Researcher: How does a nanobody hold a surface where charged side chains, which like water, sit beside greasy ones that prefer to be buried? That is the problem at this site on the PTS EIIB type-3 domain of the lactose-specific EIICB component from Lacticaseibacillus casei.

The target sequence is EVDVLVLCAGGGTSGILANALNKLSKERGLKLSAAARAYGQDMDLIKDMNMVILAPQMESMKGNLKKITDKYGVKLVTTTGRQYIELTNNGDMALDFVESNL

The starting nanobody is QLQLQESGPGLVKPSETLSLTCTVSGGSIRSSGIYWGWIRQPPGKGLEWIGHIYYTGSANYEPSLENRVTISVDTSKNQFSLKLSSVTAADTAVYYCARRPFLRGIDHRGQGTLVTVSS

Backbone model:
Amino acid sequence: EVDVLVLCAGGGTSGILANALNKLSKERGLKLSAAARAYGQDMDLIKDMNMVILAPQMESMKGNLKKITDKYGVKLVTTTGRQYIELTNNGDMALDFVESNL
Amino acid sequence: QLQLQESGPGLVKPSETLSLTCTVSGGSIRSSGIYWGWIRQPPGKGLEWIGHIYYTGSANYEPSLENRVTISVDTSKNQFSLKLSSVTAADTAVYYCARRPFLRGIDHRGQGTLVTVSS
């Protein structure tokens, strides 16, 4: 089971990415679940994740997040703006991104 | 019991299309959570991922090859295929087809077939 959290600044694109991952995971019988949160929202959830994907707008918070993710053994993965847009538009690429960064 | 076997021409001329087929036996290509992939090993180099396909037809490719590669699946024949267009000598490699369960890496691979690109 792989649990993924997408953290964003508050826009809707993290929900789109999480939904795309969940849709394909359900359709293909994959052991992967994704959730989306704005930074500061329900941050205790991080301890239960395998991976946090950080939206590019949140780069400035990387250092603070790395302290938390390192504490709980959670993989922190950052994205570029072009990369993040591509992932939200292509669920197959999003699945490959998750697998390759674990 | 599960076996993957590559087939296709071993010699391809520059600018032409490399075409390979993988025949799956002892199991079904219509398998939930399983990706069917192509990898290659150029002489003296490591393994390179080309791409993979889910049996429903959804494929992803190595970005540097994306404009030249097509992977297809034929579930009725229990086969999947690779086409790589506009080949050059750099495409000379041993090509392998592979079964790749999501998150588990390759668990079965063909024996490989050498494709040489030469004029």

Modeller: All structures and outcomes here are computed predictions, untested by experiment. Numbering is sequential along each chain, without an antibody scheme.

Researcher: The first step is S58P, in the binder's CDR2 loop, where Ser58 hydrogen bonds to target Arg28. Does it make the binder stickier?

Modeller: No, it is predicted to be about equally sticky, so serine stays. Pro58 rests against target Asp92 and the backbone of binder Gly57 takes over the bond to Arg28, while binder Phe102 loses contact with target Leu95. These gains and losses may cancel.

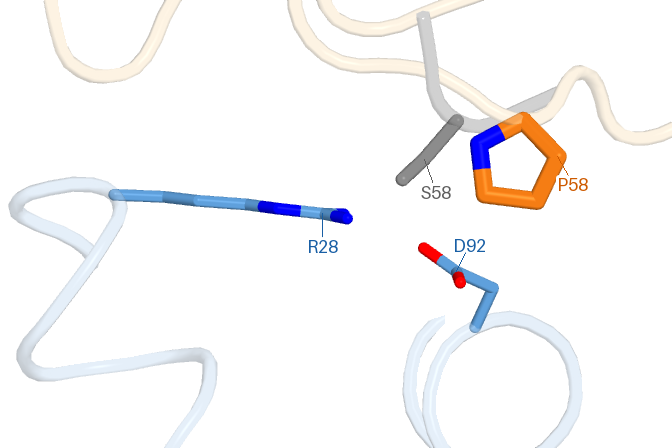
S58P is shown with the old side chain in gray, the new one in orange, and target Arg28 and Asp92 in blue. Each close-up shows one of several predicted models, with close polar atoms joined by dashes; the discussion ignores those that don't recur across predictions.

Researcher: Binder Tyr35, in CDR1, also hydrogen bonds to target Arg28. How would you classify Y35V?

Modeller: Strongly affinity-reducing, by prediction. No reliable binding arrangement emerges. Valine presumably lacks both the reach and the hydroxyl needed for that bond.

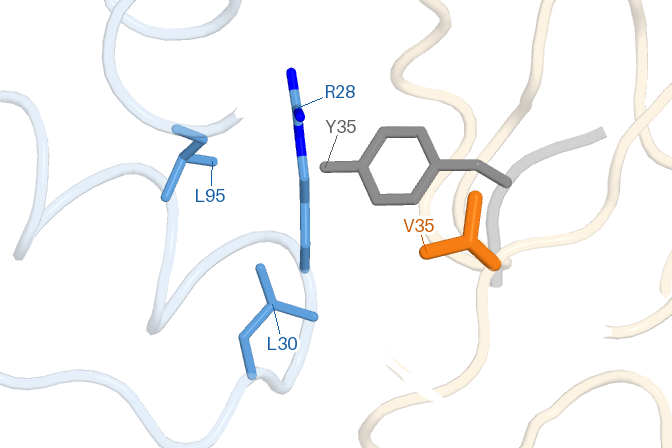
Y35V is shown with target Arg28, Leu30 and Leu95.

Researcher: Y35E offers target Arg28 a negative charge in place of that tyrosine's hydrogen bond. Is it an upgrade?

Modeller: No, it is a large predicted downgrade, and the binder's placement is again uncertain. Glutamate can pair with arginine, but apparently cannot stand in for the longer, rigid tyrosine.

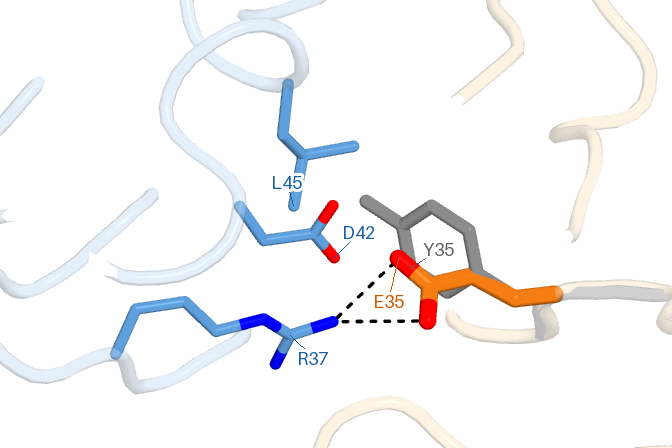
Y35E is shown with target Arg37, Asp42 and Leu45, the old binder overlaid on the new pose.

Researcher: In CDR3, binder Phe102 nestles against target Leu30, Leu32, Leu95 and Glu99. What does F102S do to complex formation?

Modeller: It is predicted to be strongly disfavoured, with no convincing docked structure. A small, polar serine probably cannot cover the leucine patch as the ring does.

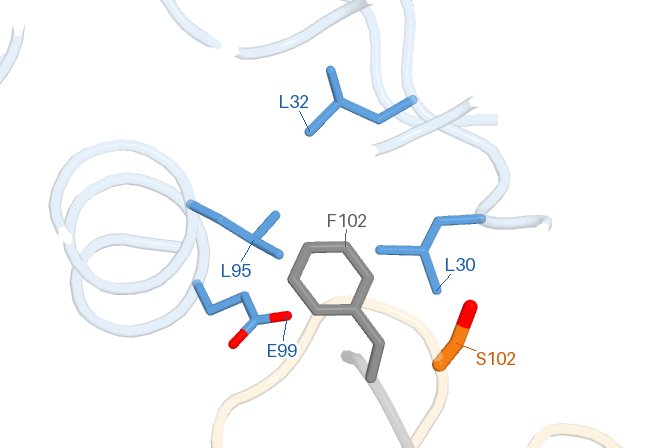
F102S is shown with target Leu30, Leu32, Leu95 and Glu99.

Researcher: Binder Asn60, in CDR2, lies against target Asp92, Met93 and Asp96, hydrogen bonding to Asp96 and the Asp92 backbone. Is N60R stickier?

Modeller: Yes, slightly stickier in the prediction, and it becomes the best design so far. Arg60 keeps the same neighbours and trades those hydrogen bonds for a salt bridge with Asp96. Positive charge likely suits this acidic helix, though the trade may limit the gain.

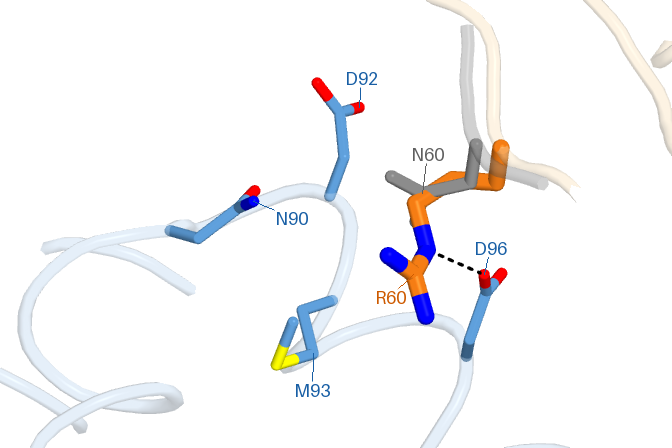
N60R is shown with target Asn90, Asp92, Met93 and Asp96.

Researcher: Binder Pro101, in CDR3, only grazes target Glu99. Is P101R affinity-enhancing, affinity-reducing or neutral?

Modeller: Affinity-reducing, as modelled. Arg101 hardly reaches Glu99 either, and binder Tyr54 loses its bond to the target's Arg28 backbone. Proline restricts backbone motion, so its value may lie in shaping the loop.

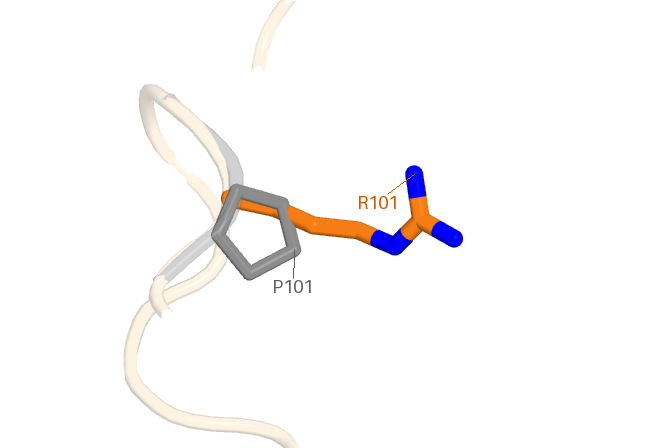
P101R is shown with no target residue near enough to draw.

Researcher: Binder His52, in CDR2, hydrogen bonds to target Asp96. Is H52Y an upgrade over the best design so far?

Modeller: No, it is predicted to be a sideways move, so histidine stays. Tyr52 makes no lasting contact with the target, which suggests that the histidine's bond is dispensable in this design.

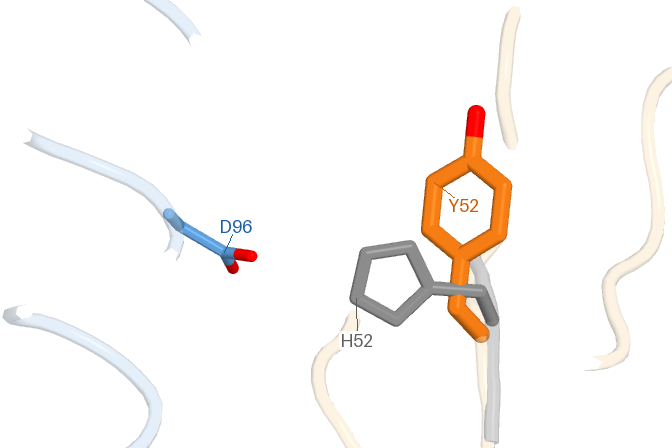
H52Y is shown with target Asp96.

Researcher: Binder Tyr54, also in CDR2, leans on target Arg28 and hydrogen bonds to its backbone. How does Y54Q affect complex formation?

Modeller: It is predicted to be strongly disfavoured. The binder shifts: its Gln54 and Tyr35 bond to target Asp96, Tyr35 meets target Glu99, and its Arg60 bonds to target Ser100. Meanwhile binder Ser32, Gly33 and Tyr35 lose their bonds to Arg28. The ring at 54 seems to steady that network, and the new contacts apparently do not compensate.

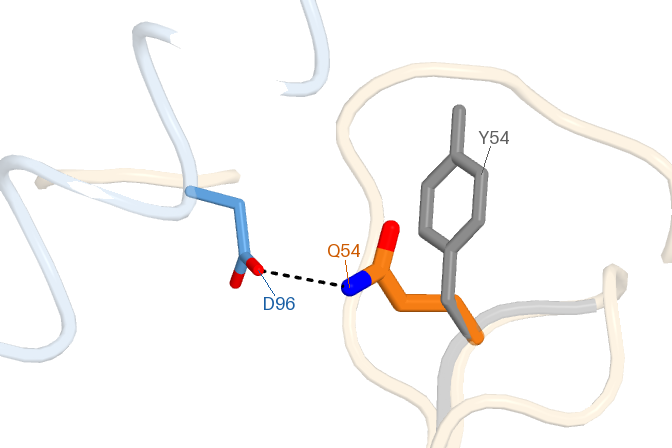
Y54Q is shown with target Asp96, the old binder overlaid on the new pose.

Researcher: Y35W puts a larger ring where binder Tyr35 hydrogen bonds to target Arg28. Is that stickier?

Modeller: No, it is expected to be much less sticky. Trp35 presses against target Arg28, Leu30 and Leu95, binder Ser58 bonds to target Asp92, and binder Leu103 meets target Leu102. But the tyrosine's bond disappears, as do those from binder Ser32 and Tyr54 to the Arg28 backbone and from binder His52 to target Asp96. Taken with valine and glutamate, this suggests that the position needs tyrosine's particular size and hydroxyl.

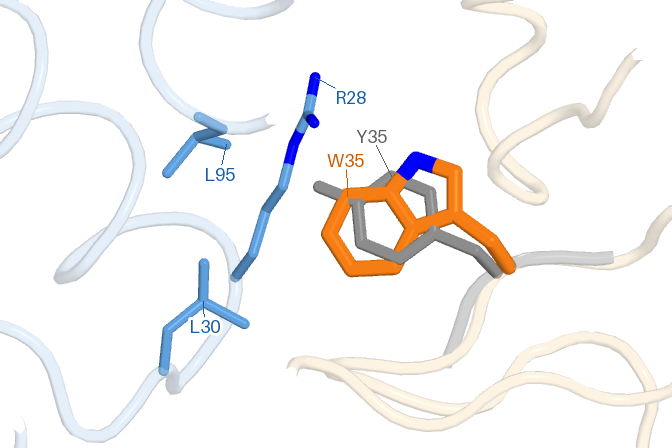
Y35W is shown with target Arg28, Leu30 and Leu95.

Researcher: Binder Arg60 touches target Asp92 and Met93 and forms a salt bridge with Asp96. How would you classify R60D?

Modeller: Probably affinity-reducing, though the prediction leaves some doubt. Asp60 still touches both aspartates but leaves Met93, and binder Tyr54 loses its bond to the target's Arg28 backbone. A negative charge close to Asp96 is likely to be repelled.

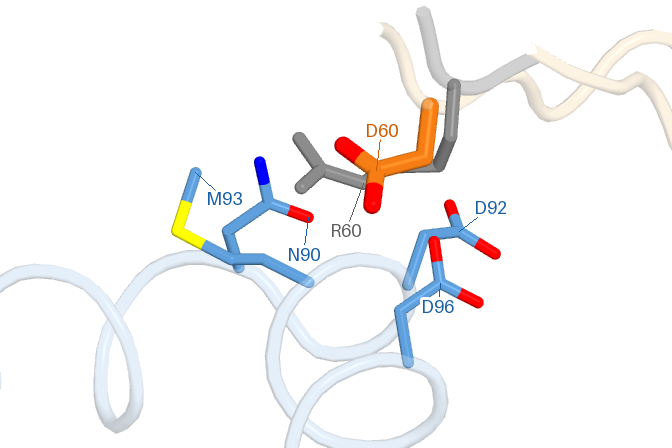
R60D is shown with target Asn90, Asp92, Met93 and Asp96.

Researcher: Y54S keeps a hydroxyl where binder Tyr54 lies against target Arg28 and bonds to its backbone. Is it an upgrade?

Modeller: No, the computed result is a large downgrade, without a dependable pose. As with glutamine, a polar group alone seems insufficient without the ring's reach and flat face.

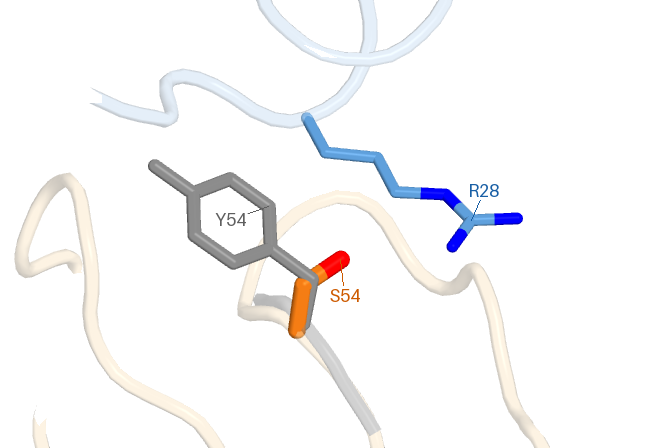
Y54S is shown with target Arg28, the old binder overlaid on the new pose.

Researcher: The next step is S58P with binder Arg60 present, again replacing the serine that hydrogen bonds to target Arg28. What happens to complex formation?

Modeller: It is predicted to be strongly favoured, making this the best design so far. As before, Pro58 meets target Asp92 and the binder's Gly57 backbone bonds to Arg28, but now binder Phe102 keeps target Leu95. Only position 60 differs between the two attempts, so the benefit appears to depend on it. Proline may stiffen the loop in a shape that suits arginine.

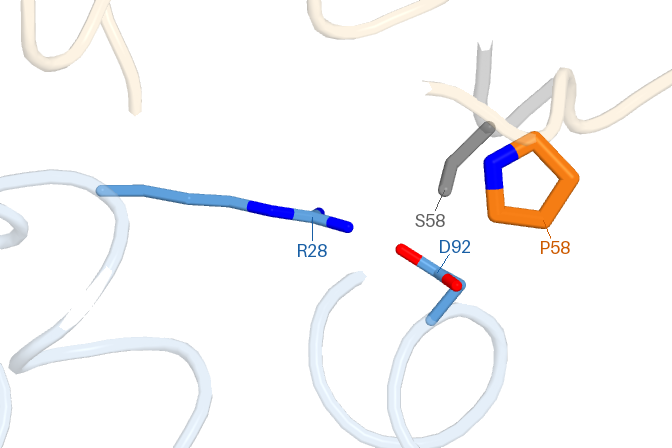
S58P is shown with target Arg28 and Asp92.

Researcher: R60Y replaces the binder arginine that lies along target Asp92 and Met93 and pairs with Asp96. Does it make the binder stickier?

Modeller: No, less sticky by prediction. Tyr60 touches the same residues without the salt bridge. Binder His52, Gly57 and Pro58 lose their respective contacts with target Asp96, Arg28 and Asp92, and binder Arg104 comes near target Lys31, a like charge. Bulk apparently cannot replace positive charge at 60.

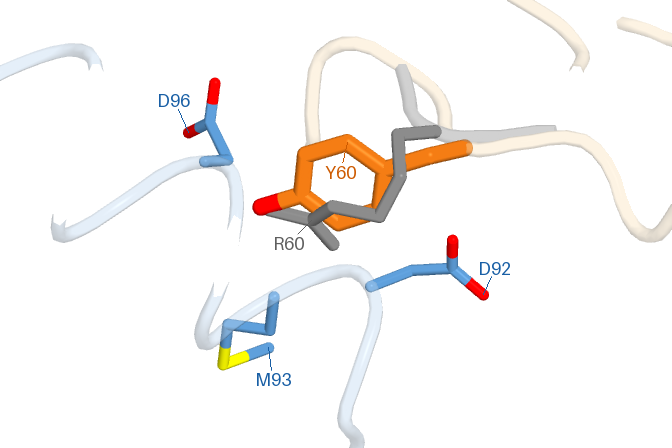
R60Y is shown with target Asp92, Met93 and Asp96.

Researcher: Binder Arg104, in CDR3, just brushes target Glu99. How would you classify R104I?

Modeller: Slightly affinity-enhancing, as modelled, and the change is kept. Ile104 also only brushes Glu99, so the contacts do not explain the gain. Removing a positive charge in the vicinity of target Lys31 might help.

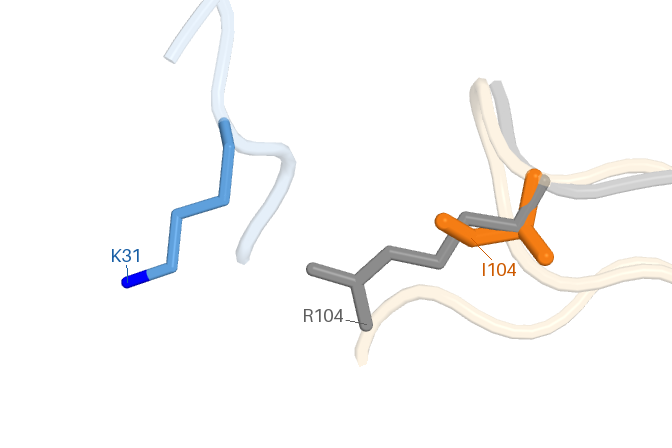
R104I is shown with target Lys31.

Researcher: Which design is best overall?

Modeller: The one carrying S58P, N60R and R104I. It is predicted to bind far better than the start, with a confidently modelled interface.

Its sequence is QLQLQESGPGLVKPSETLSLTCTVSGGSIRSSGIYWGWIRQPPGKGLEWIGHIYYTGPARYEPSLENRVTISVDTSKNQFSLKLSSVTAADTAVYYCARRPFLIGIDHRGQGTLVTVSS

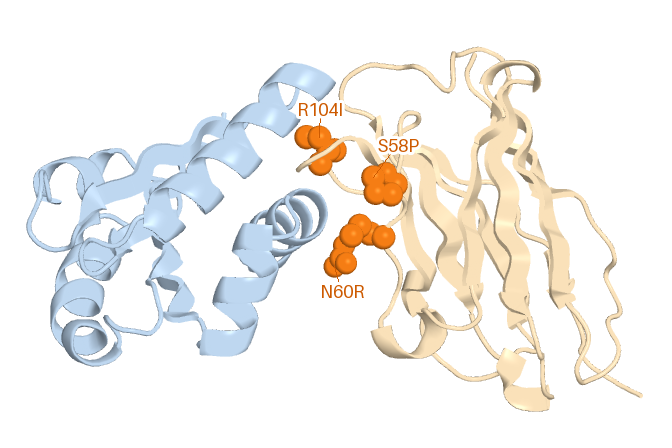
The final complex is shown with the target in pale blue, the binder in pale orange, and the S58P, N60R and R104I side chains as orange spheres.

Researcher: What does this target want from a binder?

Modeller: The predictions favour surrounding target Arg28 with hydrogen bonds from binder Ser32, Gly33, Tyr35, Tyr54 and Gly57. Against the acidic helix bearing target Asp92 and Asp96, they favour a positive arginine at binder position 60 together with proline at 58. The target's leucine patch suits a hydrophobic ring like binder Phe102, while binder Arg100 and Leu103, neither varied here, hold target Glu99. Isoleucine is mildly preferred to arginine at binder position 104.

On the binder, the predictions argue against replacing Tyr35 or Tyr54, making 102 small and polar, swapping Pro101 for arginine, and putting tyrosine or, probably, an acid at 60.